# Recognizing a proline-rich loop on a ricin B lectin domain

An exposed loop poses a mixed chemical problem. Its prolines and other nonpolar side chains offer small patches to cover, while the carboxylates and backbone groups between them need water or a polar partner. Such a loop forms most of the site considered here, on a ricin B lectin domain-containing protein from Chloroflexota. The binder is a helical miniprotein of 65 residues. All structures and binding outcomes here are computed predictions, and none comes from an experiment.

Target sequence: MFIQLTDPLDEPQFYCVDVPGAGTAVRLNSPLQAHTCKPLETAEDELFAFDHPGDGQIYMDAYDLCAEATGLTAGFTIVLQPCSDSPNQRFVVEDGAVRLATGGQPELCFAVDPSDGIPTGGPSHLRRDLTLESCKSIGAELSNWTFGIFDY

Starting binder: KTREERFDEWLGEYRKYRARVEDHERRYGRLSTAQYDYDYELMSSYRGALHQIAFLLGIEFDDDQ

Backbone model:
Amino acid sequence: MFIQLTDPLDEPQFYCVDVPGAGTAVRLNSPLQAHTCKPLETAEDELFAFDHPGDGQIYMDAYDLCAEATGLTAGFTIVLQPCSDSPNQRFVVEDGAVRLATGGQPELCFAVDPSDGIPTGGPSHLRRDLTLESCKSIGAELSNWTFGIFDY
Amino acid sequence: KTREERFDEWLGEYRKYRARVEDHERRYGRLSTAQYDYDYELMSSYRGALHQIAFLLGIEFDDDQ
Repeated sequence: MFIQLTDPLDEPQFYCVDVPGAGTAVRLNSPLQAHTCKPLETAEDELFAFDHPGDGQIYMDAYDLCAEATGLTAGFTIVLQPCSDSPNQRFVVEDGAVRLATGGQPELCFAVDPSDGIPTGGPSHLRRDLTLESCKSIGAELSNWTFGIFDY
Repeated sequence: KTREERFDEWLGEYRKYRARVEDHERRYGRLSTAQYDYDYELMSSYRGALHQIAFLLGIEFDDDQ
């Protein structure tokens, strides 16, 4: 399913959690980003499964990898890694938030950069940096997600 | 920009692409062309985004506006 930012911000096609690049140019060792949501037939870089292979894991079937926090404080990124029992691969999905389960204080949530979207080289496509930010201090418009298969 | 400002801007974009789509359909029906398919895609994207922004603002949006 897509992990789509609920507020479109500056992108009428919305932002989805995304692996940079596409096809043979995919950048599996780069941090996940927010990017214009892709049509379902070409969206393999934007489709995830929750609670797979284990509880709290966020799995990308196209690459057989799991989302993993690169650190436990605000500003750290999320990368794809081999699925493991690492506590940095455990997230809680609750009330539209994607929260790192092993975080201390403050609690950390998936959030997009508040700056204007950055063009990605095609017409009408934007990206934003995706980081872990304090769930309490980050604006909801930057950190509230809707999950599913969307057709607008 | 605020949600209200984006709503107003995107309403203008929606109306622009809707007018292009309606003009094409009046002249050619649903004959596929690169320009028609592009205009239709943009109209649909702005329509979906406007529905979502309207929901977040607690206002009504009608596709015929």

On the binder's first helix, Arg3, Arg6 and Trp10 meet the target stretch from Asp7 to Pro12. On its second helix, Ser45, Tyr46, Ala49, Gln52, Ile53 and Leu56 reach target Asp7, Pro8 and Pro12 to Phe14. Each variant is made from, and compared with, the current lead, which is initially this starting binder.

## A49P

Binder Ala49, in the second helix, rests against target Pro12. Proline here is predicted to impair binding, and the edit is dropped. The variant cannot be placed reliably on the target. Proline lacks the backbone NH that a helix uses for hydrogen bonding, so it probably distorts this part of the binding face.

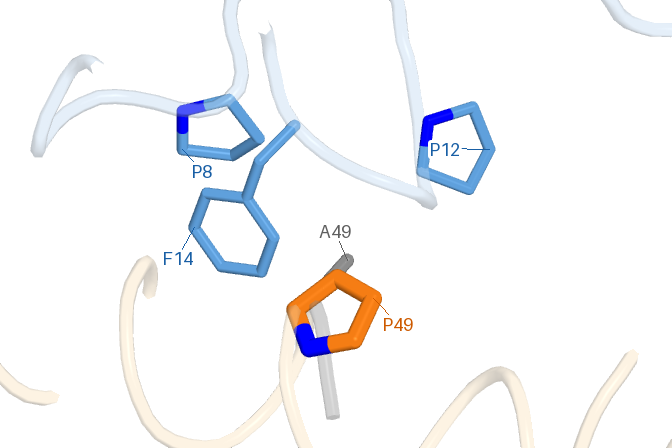
The A49P edit, with the old side chain in gray, the new one in orange and target Pro8, Pro12 and Phe14 in blue. These views use one predicted model apiece and draw its polar contacts as dashes; the discussion ignores those that don't recur across predictions.

## R6N

Binder Arg6 lies along target Leu9 and Asp10 and hydrogen-bonds to the Leu9 backbone, despite the nearby positive charge of target Arg128. With asparagine the modelled interface deteriorates, so arginine stays. No dependable bound arrangement emerges. The shorter, neutral side chain may lose both reach and attraction to Asp10, outweighing any relief from repulsion.

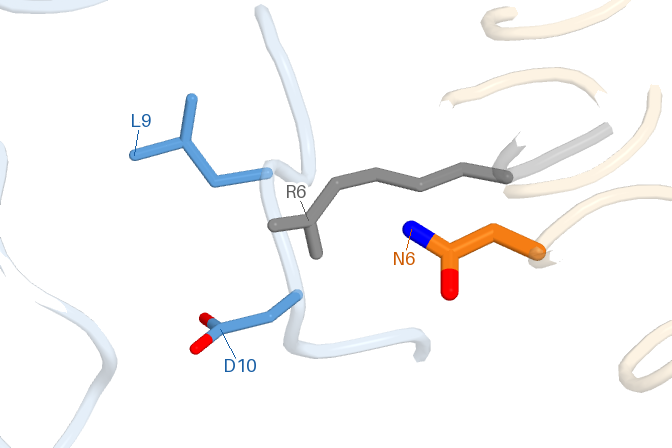
The R6N edit beside target Leu9 and Asp10.

## W10H/E41I/Q52R

Binder Trp10 spreads over target Pro8 through Pro12, binder Glu41 grazes target Gln13, and binder Gln52 leans on target Phe14. Together the edits are predicted to improve binding greatly, and the variant becomes the current lead.

His10 touches target Asp10 and hydrogen-bonds to the backbone of target Leu9. Arg52 bonds to the backbone of target Thr6 and lies against Thr6, Pro8 and Phe14. Ile41 remains marginal, while binder Leu56 gains contact with Thr6. Pairing with exposed backbone may suit this loop better than broad coverage by tryptophan, but this variant cannot apportion the credit.

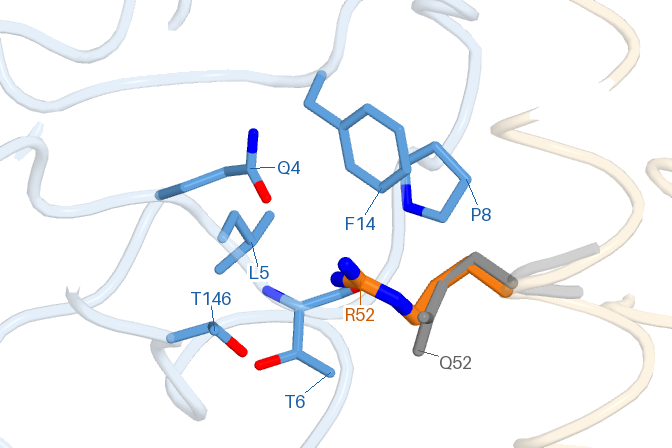
The Q52R edit among target Gln4, Leu5, Thr6, Pro8, Phe14 and Thr146.

## R3L/A49R/R52K

Binder Arg3 forms a salt bridge with target Asp7, Ala49 sits against target Pro8 and Pro12, and Arg52 engages target Thr6, Pro8 and Phe14. The modelled interface deteriorates sharply, and the current lead stands. New contacts cannot be assigned with confidence. Leucine cannot keep the salt bridge, arginine may crowd the prolines, and lysine has fewer hydrogen-bond donors than arginine. Any of these could contribute.

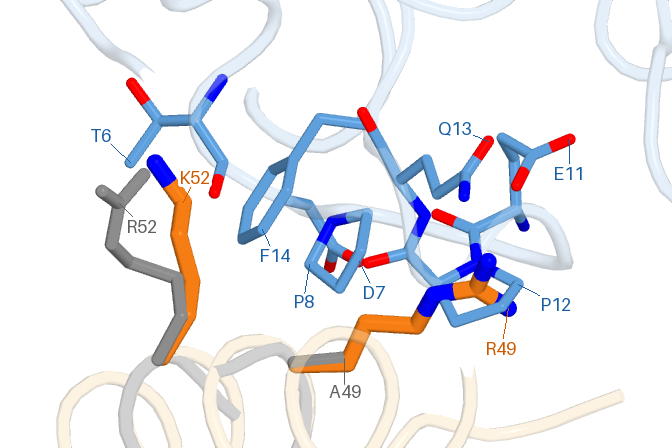
A49R and R52K laid onto the earlier design's pose, near target Thr6, Asp7, Pro8, Pro12 and Phe14.

## R6M/G48R/R52W

Binder Arg6 contacts target Leu9 and Asp10, Gly48 just reaches target Phe14, and Arg52 bonds to the backbone of target Thr6. The combination is predicted to impair binding severely and is set aside. It yields no trustworthy complex. Losing two guanidinium groups and adding bulk near Phe14 are both plausible causes.

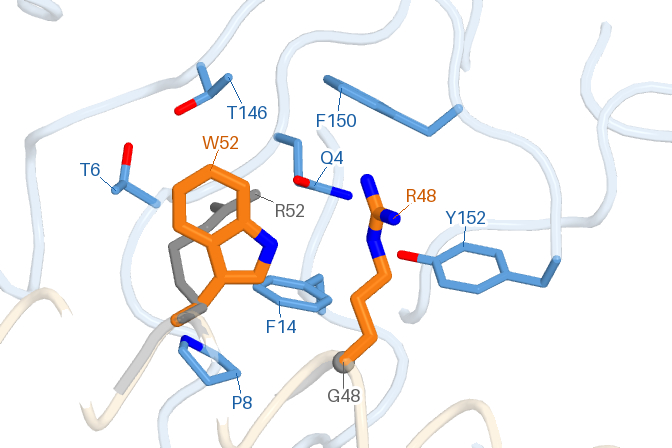
R52W and G48R overlaid on the earlier design's pose, with target residues including Gln4, Thr6, Pro8 and Phe14.

## R3H/I41R/G48R

Binder Arg3 pairs with target Asp7, whereas Ile41 and Gly48 only brush target Gln13 and Phe14, respectively. A large deterioration of the modelled interface follows, and none of the edits is kept. The binder's placement is uncertain. Histidine, shorter and mostly neutral, is probably a poor partner for Asp7, although either new arginine could also be responsible.

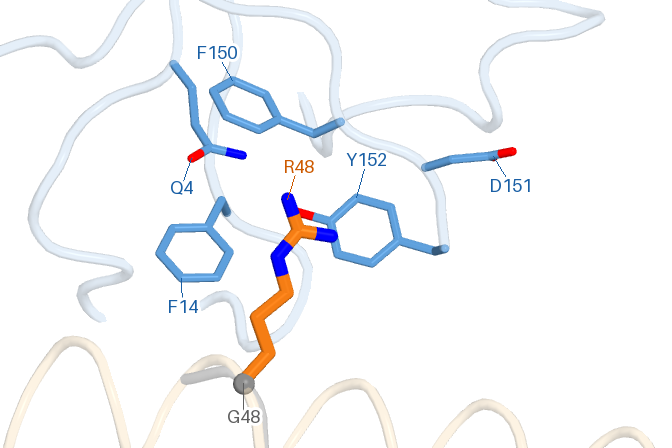
G48R superimposed on the earlier design's pose, near target Gln4, Phe14, Phe150, Asp151 and Tyr152.

## S45A

Binder Ser45 touches target Pro12 and hydrogen-bonds to target Gln13. Alanine is predicted to improve binding and joins the current lead. It keeps the Pro12 contact without the hydrogen bond, and binder Leu56 loses contact with target Thr6. These contacts do not explain the gain. Possibly alanine's preference for helices is worth more than a bond that must compete with water.

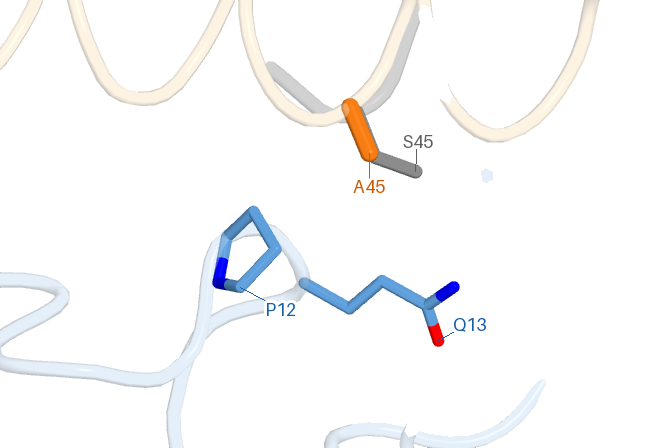
The S45A edit next to target Pro12 and Gln13.

## A49S

The methyl group of binder Ala49 meets target Pro8 and Pro12. With serine the modelled interface improves, and this edit is carried forward. Ser49 touches both prolines, with no hydrogen bond to the target evident. Binder His10 shifts its packing from target Asp10 to Pro8, and binder Leu56 regains target Thr6. A side chain that is still small may let the helices settle more favorably on the loop.

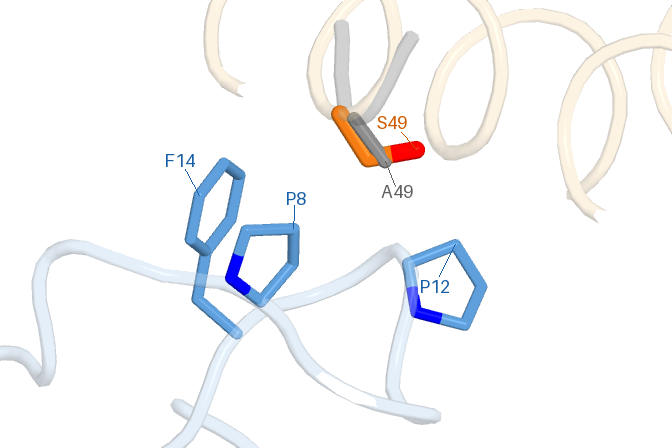
The A49S edit with target Pro8, Pro12 and Phe14.

## R6K

Binder Arg6 still lies over target Leu9 and Asp10, close to target Arg128. Lysine is predicted to impair binding greatly, so arginine is retained. The variant finds no convincing position on the target. Since both asparagine and lysine fall short, the likely requirement is the reach and flat shape of arginine's guanidinium group, beyond positive charge alone.

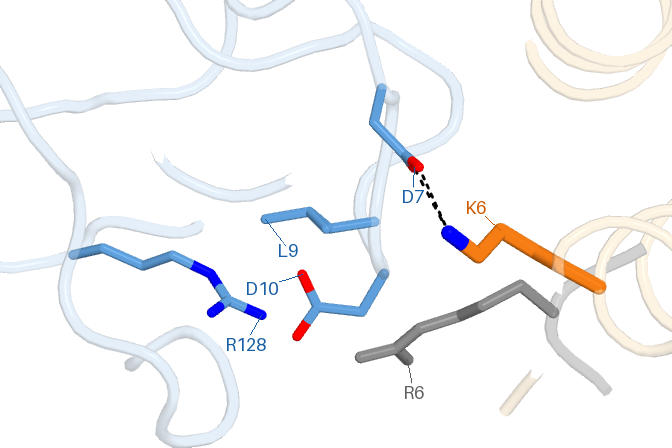
The R6K edit amid target Asp7, Leu9, Asp10 and Arg128.

## A45Y

Binder Ala45 rests on target Pro12. When tyrosine replaces it, the modelled interface deteriorates severely, and the current lead is unchanged. No reliable contacts can be read. Serine and alanine both fit here, which suggests that an aromatic ring is too large for the gap between helix and loop.

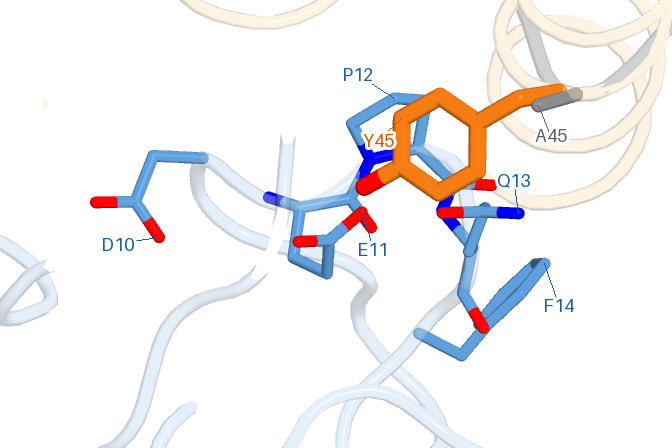
A45Y laid onto the earlier design's pose, alongside target Asp10 through Phe14.

## E4R

Binder Glu4, in the first helix, has no lasting contact with the target. Reversing its charge leaves predicted binding about the same, and the edit is not adopted. Arg4 also stays clear of the target, which probably explains the indifference.

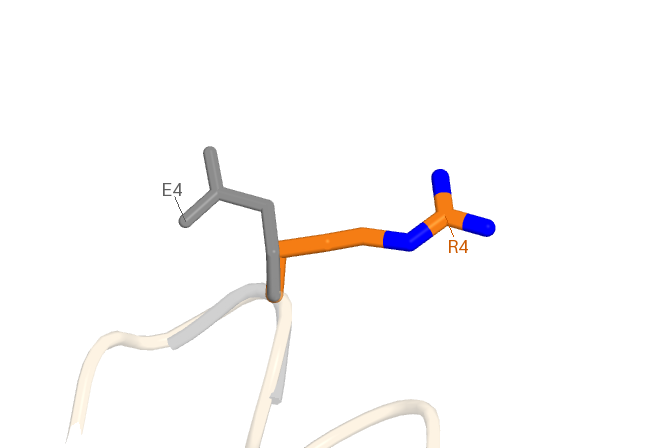
The E4R edit, with no target residue near enough to draw.

## E4R/A19D/L31R

Binder Glu4 and Ala19 in the first helix, and Leu31 in a loop, all lack persistent target contacts. The modelled interface is essentially unaffected, and the current lead stays. None of the replacements engages the target, so their charges seem too remote to matter.

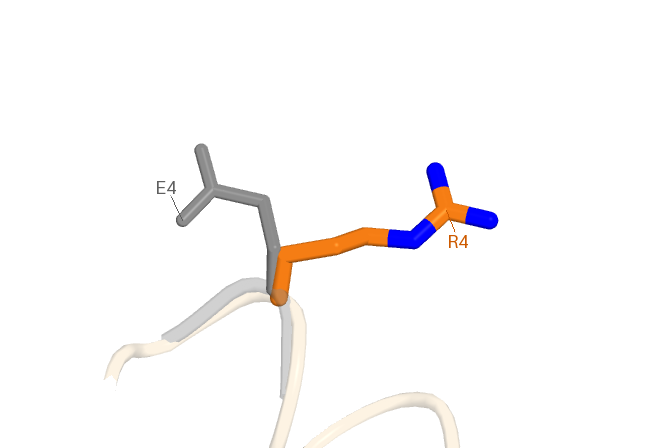
The E4R edit within E4R/A19D/L31R, with no target residue in drawing range.

## A19D

Binder Ala19, which lies outside the interface, is now edited alone. Predicted binding holds steady, and alanine is kept. Asp19 finds no target partner either. Together with E4R alone, this argues against large opposing effects in the triple variant.

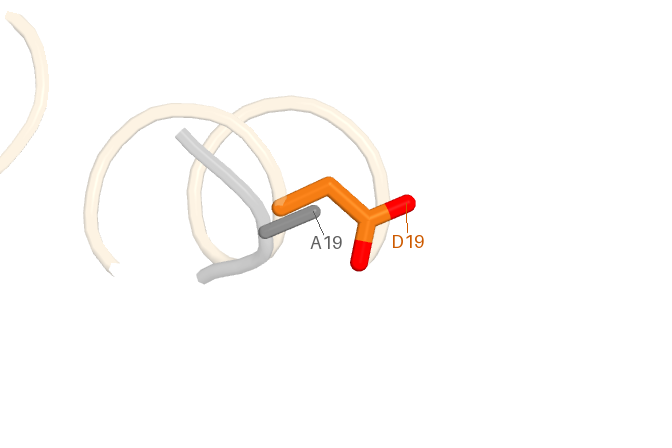
The A19D edit, with no target residue close enough to show.

## R52Q

In the current lead, binder Arg52 hydrogen-bonds to target Gln4 and the Thr6 backbone, and lies against target Thr6 and Phe14. Restoring glutamine makes little difference to predicted binding, and Arg52 remains.

Gln52 gives up the Gln4 bond and the Thr6 packing but preserves the backbone bond and the Phe14 contact, which may be all this position needs. The result points toward W10H as a source of the earlier large gain. That edit is never tested alone, however, and positions 45 and 49 have since changed.

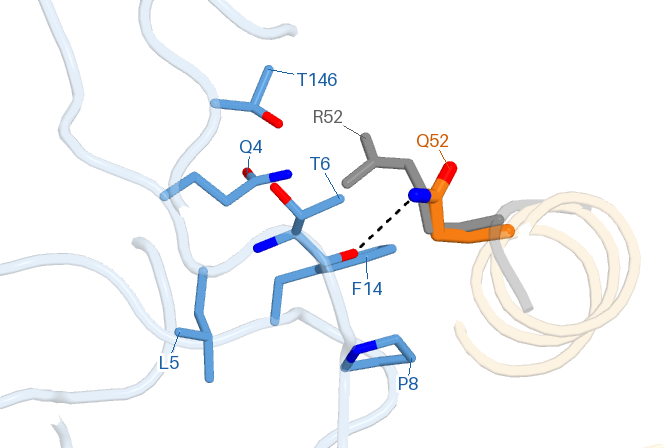
The R52Q edit among target Gln4, Leu5, Thr6, Pro8, Phe14 and Thr146.

## Y38S

Binder Tyr38, in the second helix, touches target Pro123 on a separate loop. With serine the modelled interface neither improves nor deteriorates appreciably, and tyrosine stays. Ser38 scarcely reaches Pro123, so this outlying contact appears to contribute little.

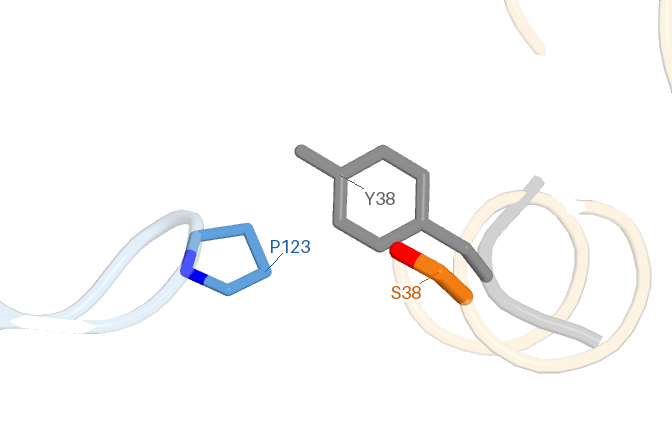
The Y38S edit beside target Pro123.

## E4R/A19D/F55E

Binder Phe55, in the second helix, makes no consistent target contact, and neither do Glu4 and Ala19. The variant is predicted to bind about as well as the current lead and does not replace it. All three new side chains remain unengaged, presumably because they lie off the binding face.

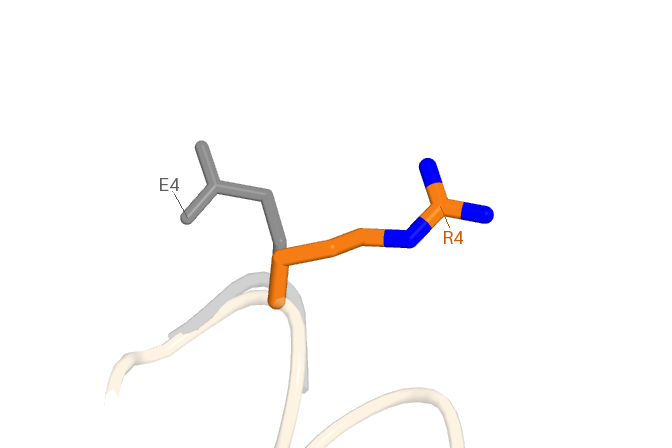
The E4R edit within E4R/A19D/F55E, with no target residue near enough to appear.

## The resulting design

The best design overall carries W10H/E41I/S45A/A49S/Q52R. It is predicted to bind far better than the starting binder, and its interface is modelled with confidence.

Final binder: KTREERFDEHLGEYRKYRARVEDHERRYGRLSTAQYDYDYILMSAYRGSLHRIAFLLGIEFDDDQ

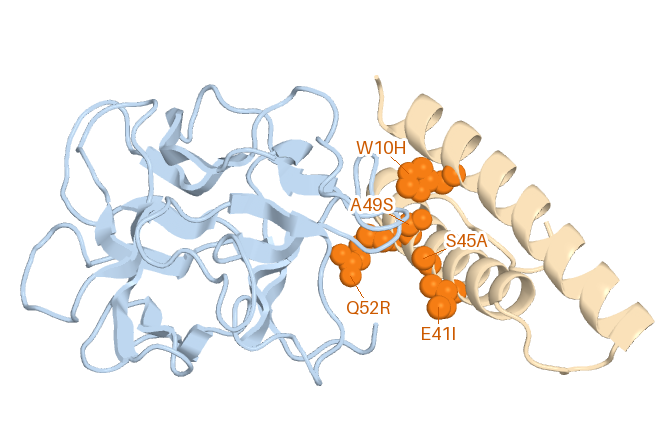
The whole final complex, with the target in pale blue, the binder in pale orange and the side chains that differ from the start as orange spheres.

## What this target asks of a binder

On the binder's first helix, the predictions favor arginine at position 6, over target Leu9 and Asp10, where even lysine is no substitute. They also favor Arg3 paired with target Asp7 and His10 bonded to the target Leu9 backbone, although the evidence for both comes from combined edits.

On the second helix, they favor small side chains facing the target prolines: alanine at 45 and serine at 49. Position 52 accepts arginine or glutamine, each able to bond to the backbone of target Thr6 while touching target Phe14. Binder Tyr46, Ile53 and Leu56 supply the surrounding packing, though no variant tests them.

The predictions argue against replacing binder Arg6, putting proline at 49 or adding bulk at 45. Arginine at 48 or 49 is also suspect, but appears only alongside other edits. Binder positions 4, 19, 31, 38 and 55 tolerate the substitutions tried, with no predicted gain in binding.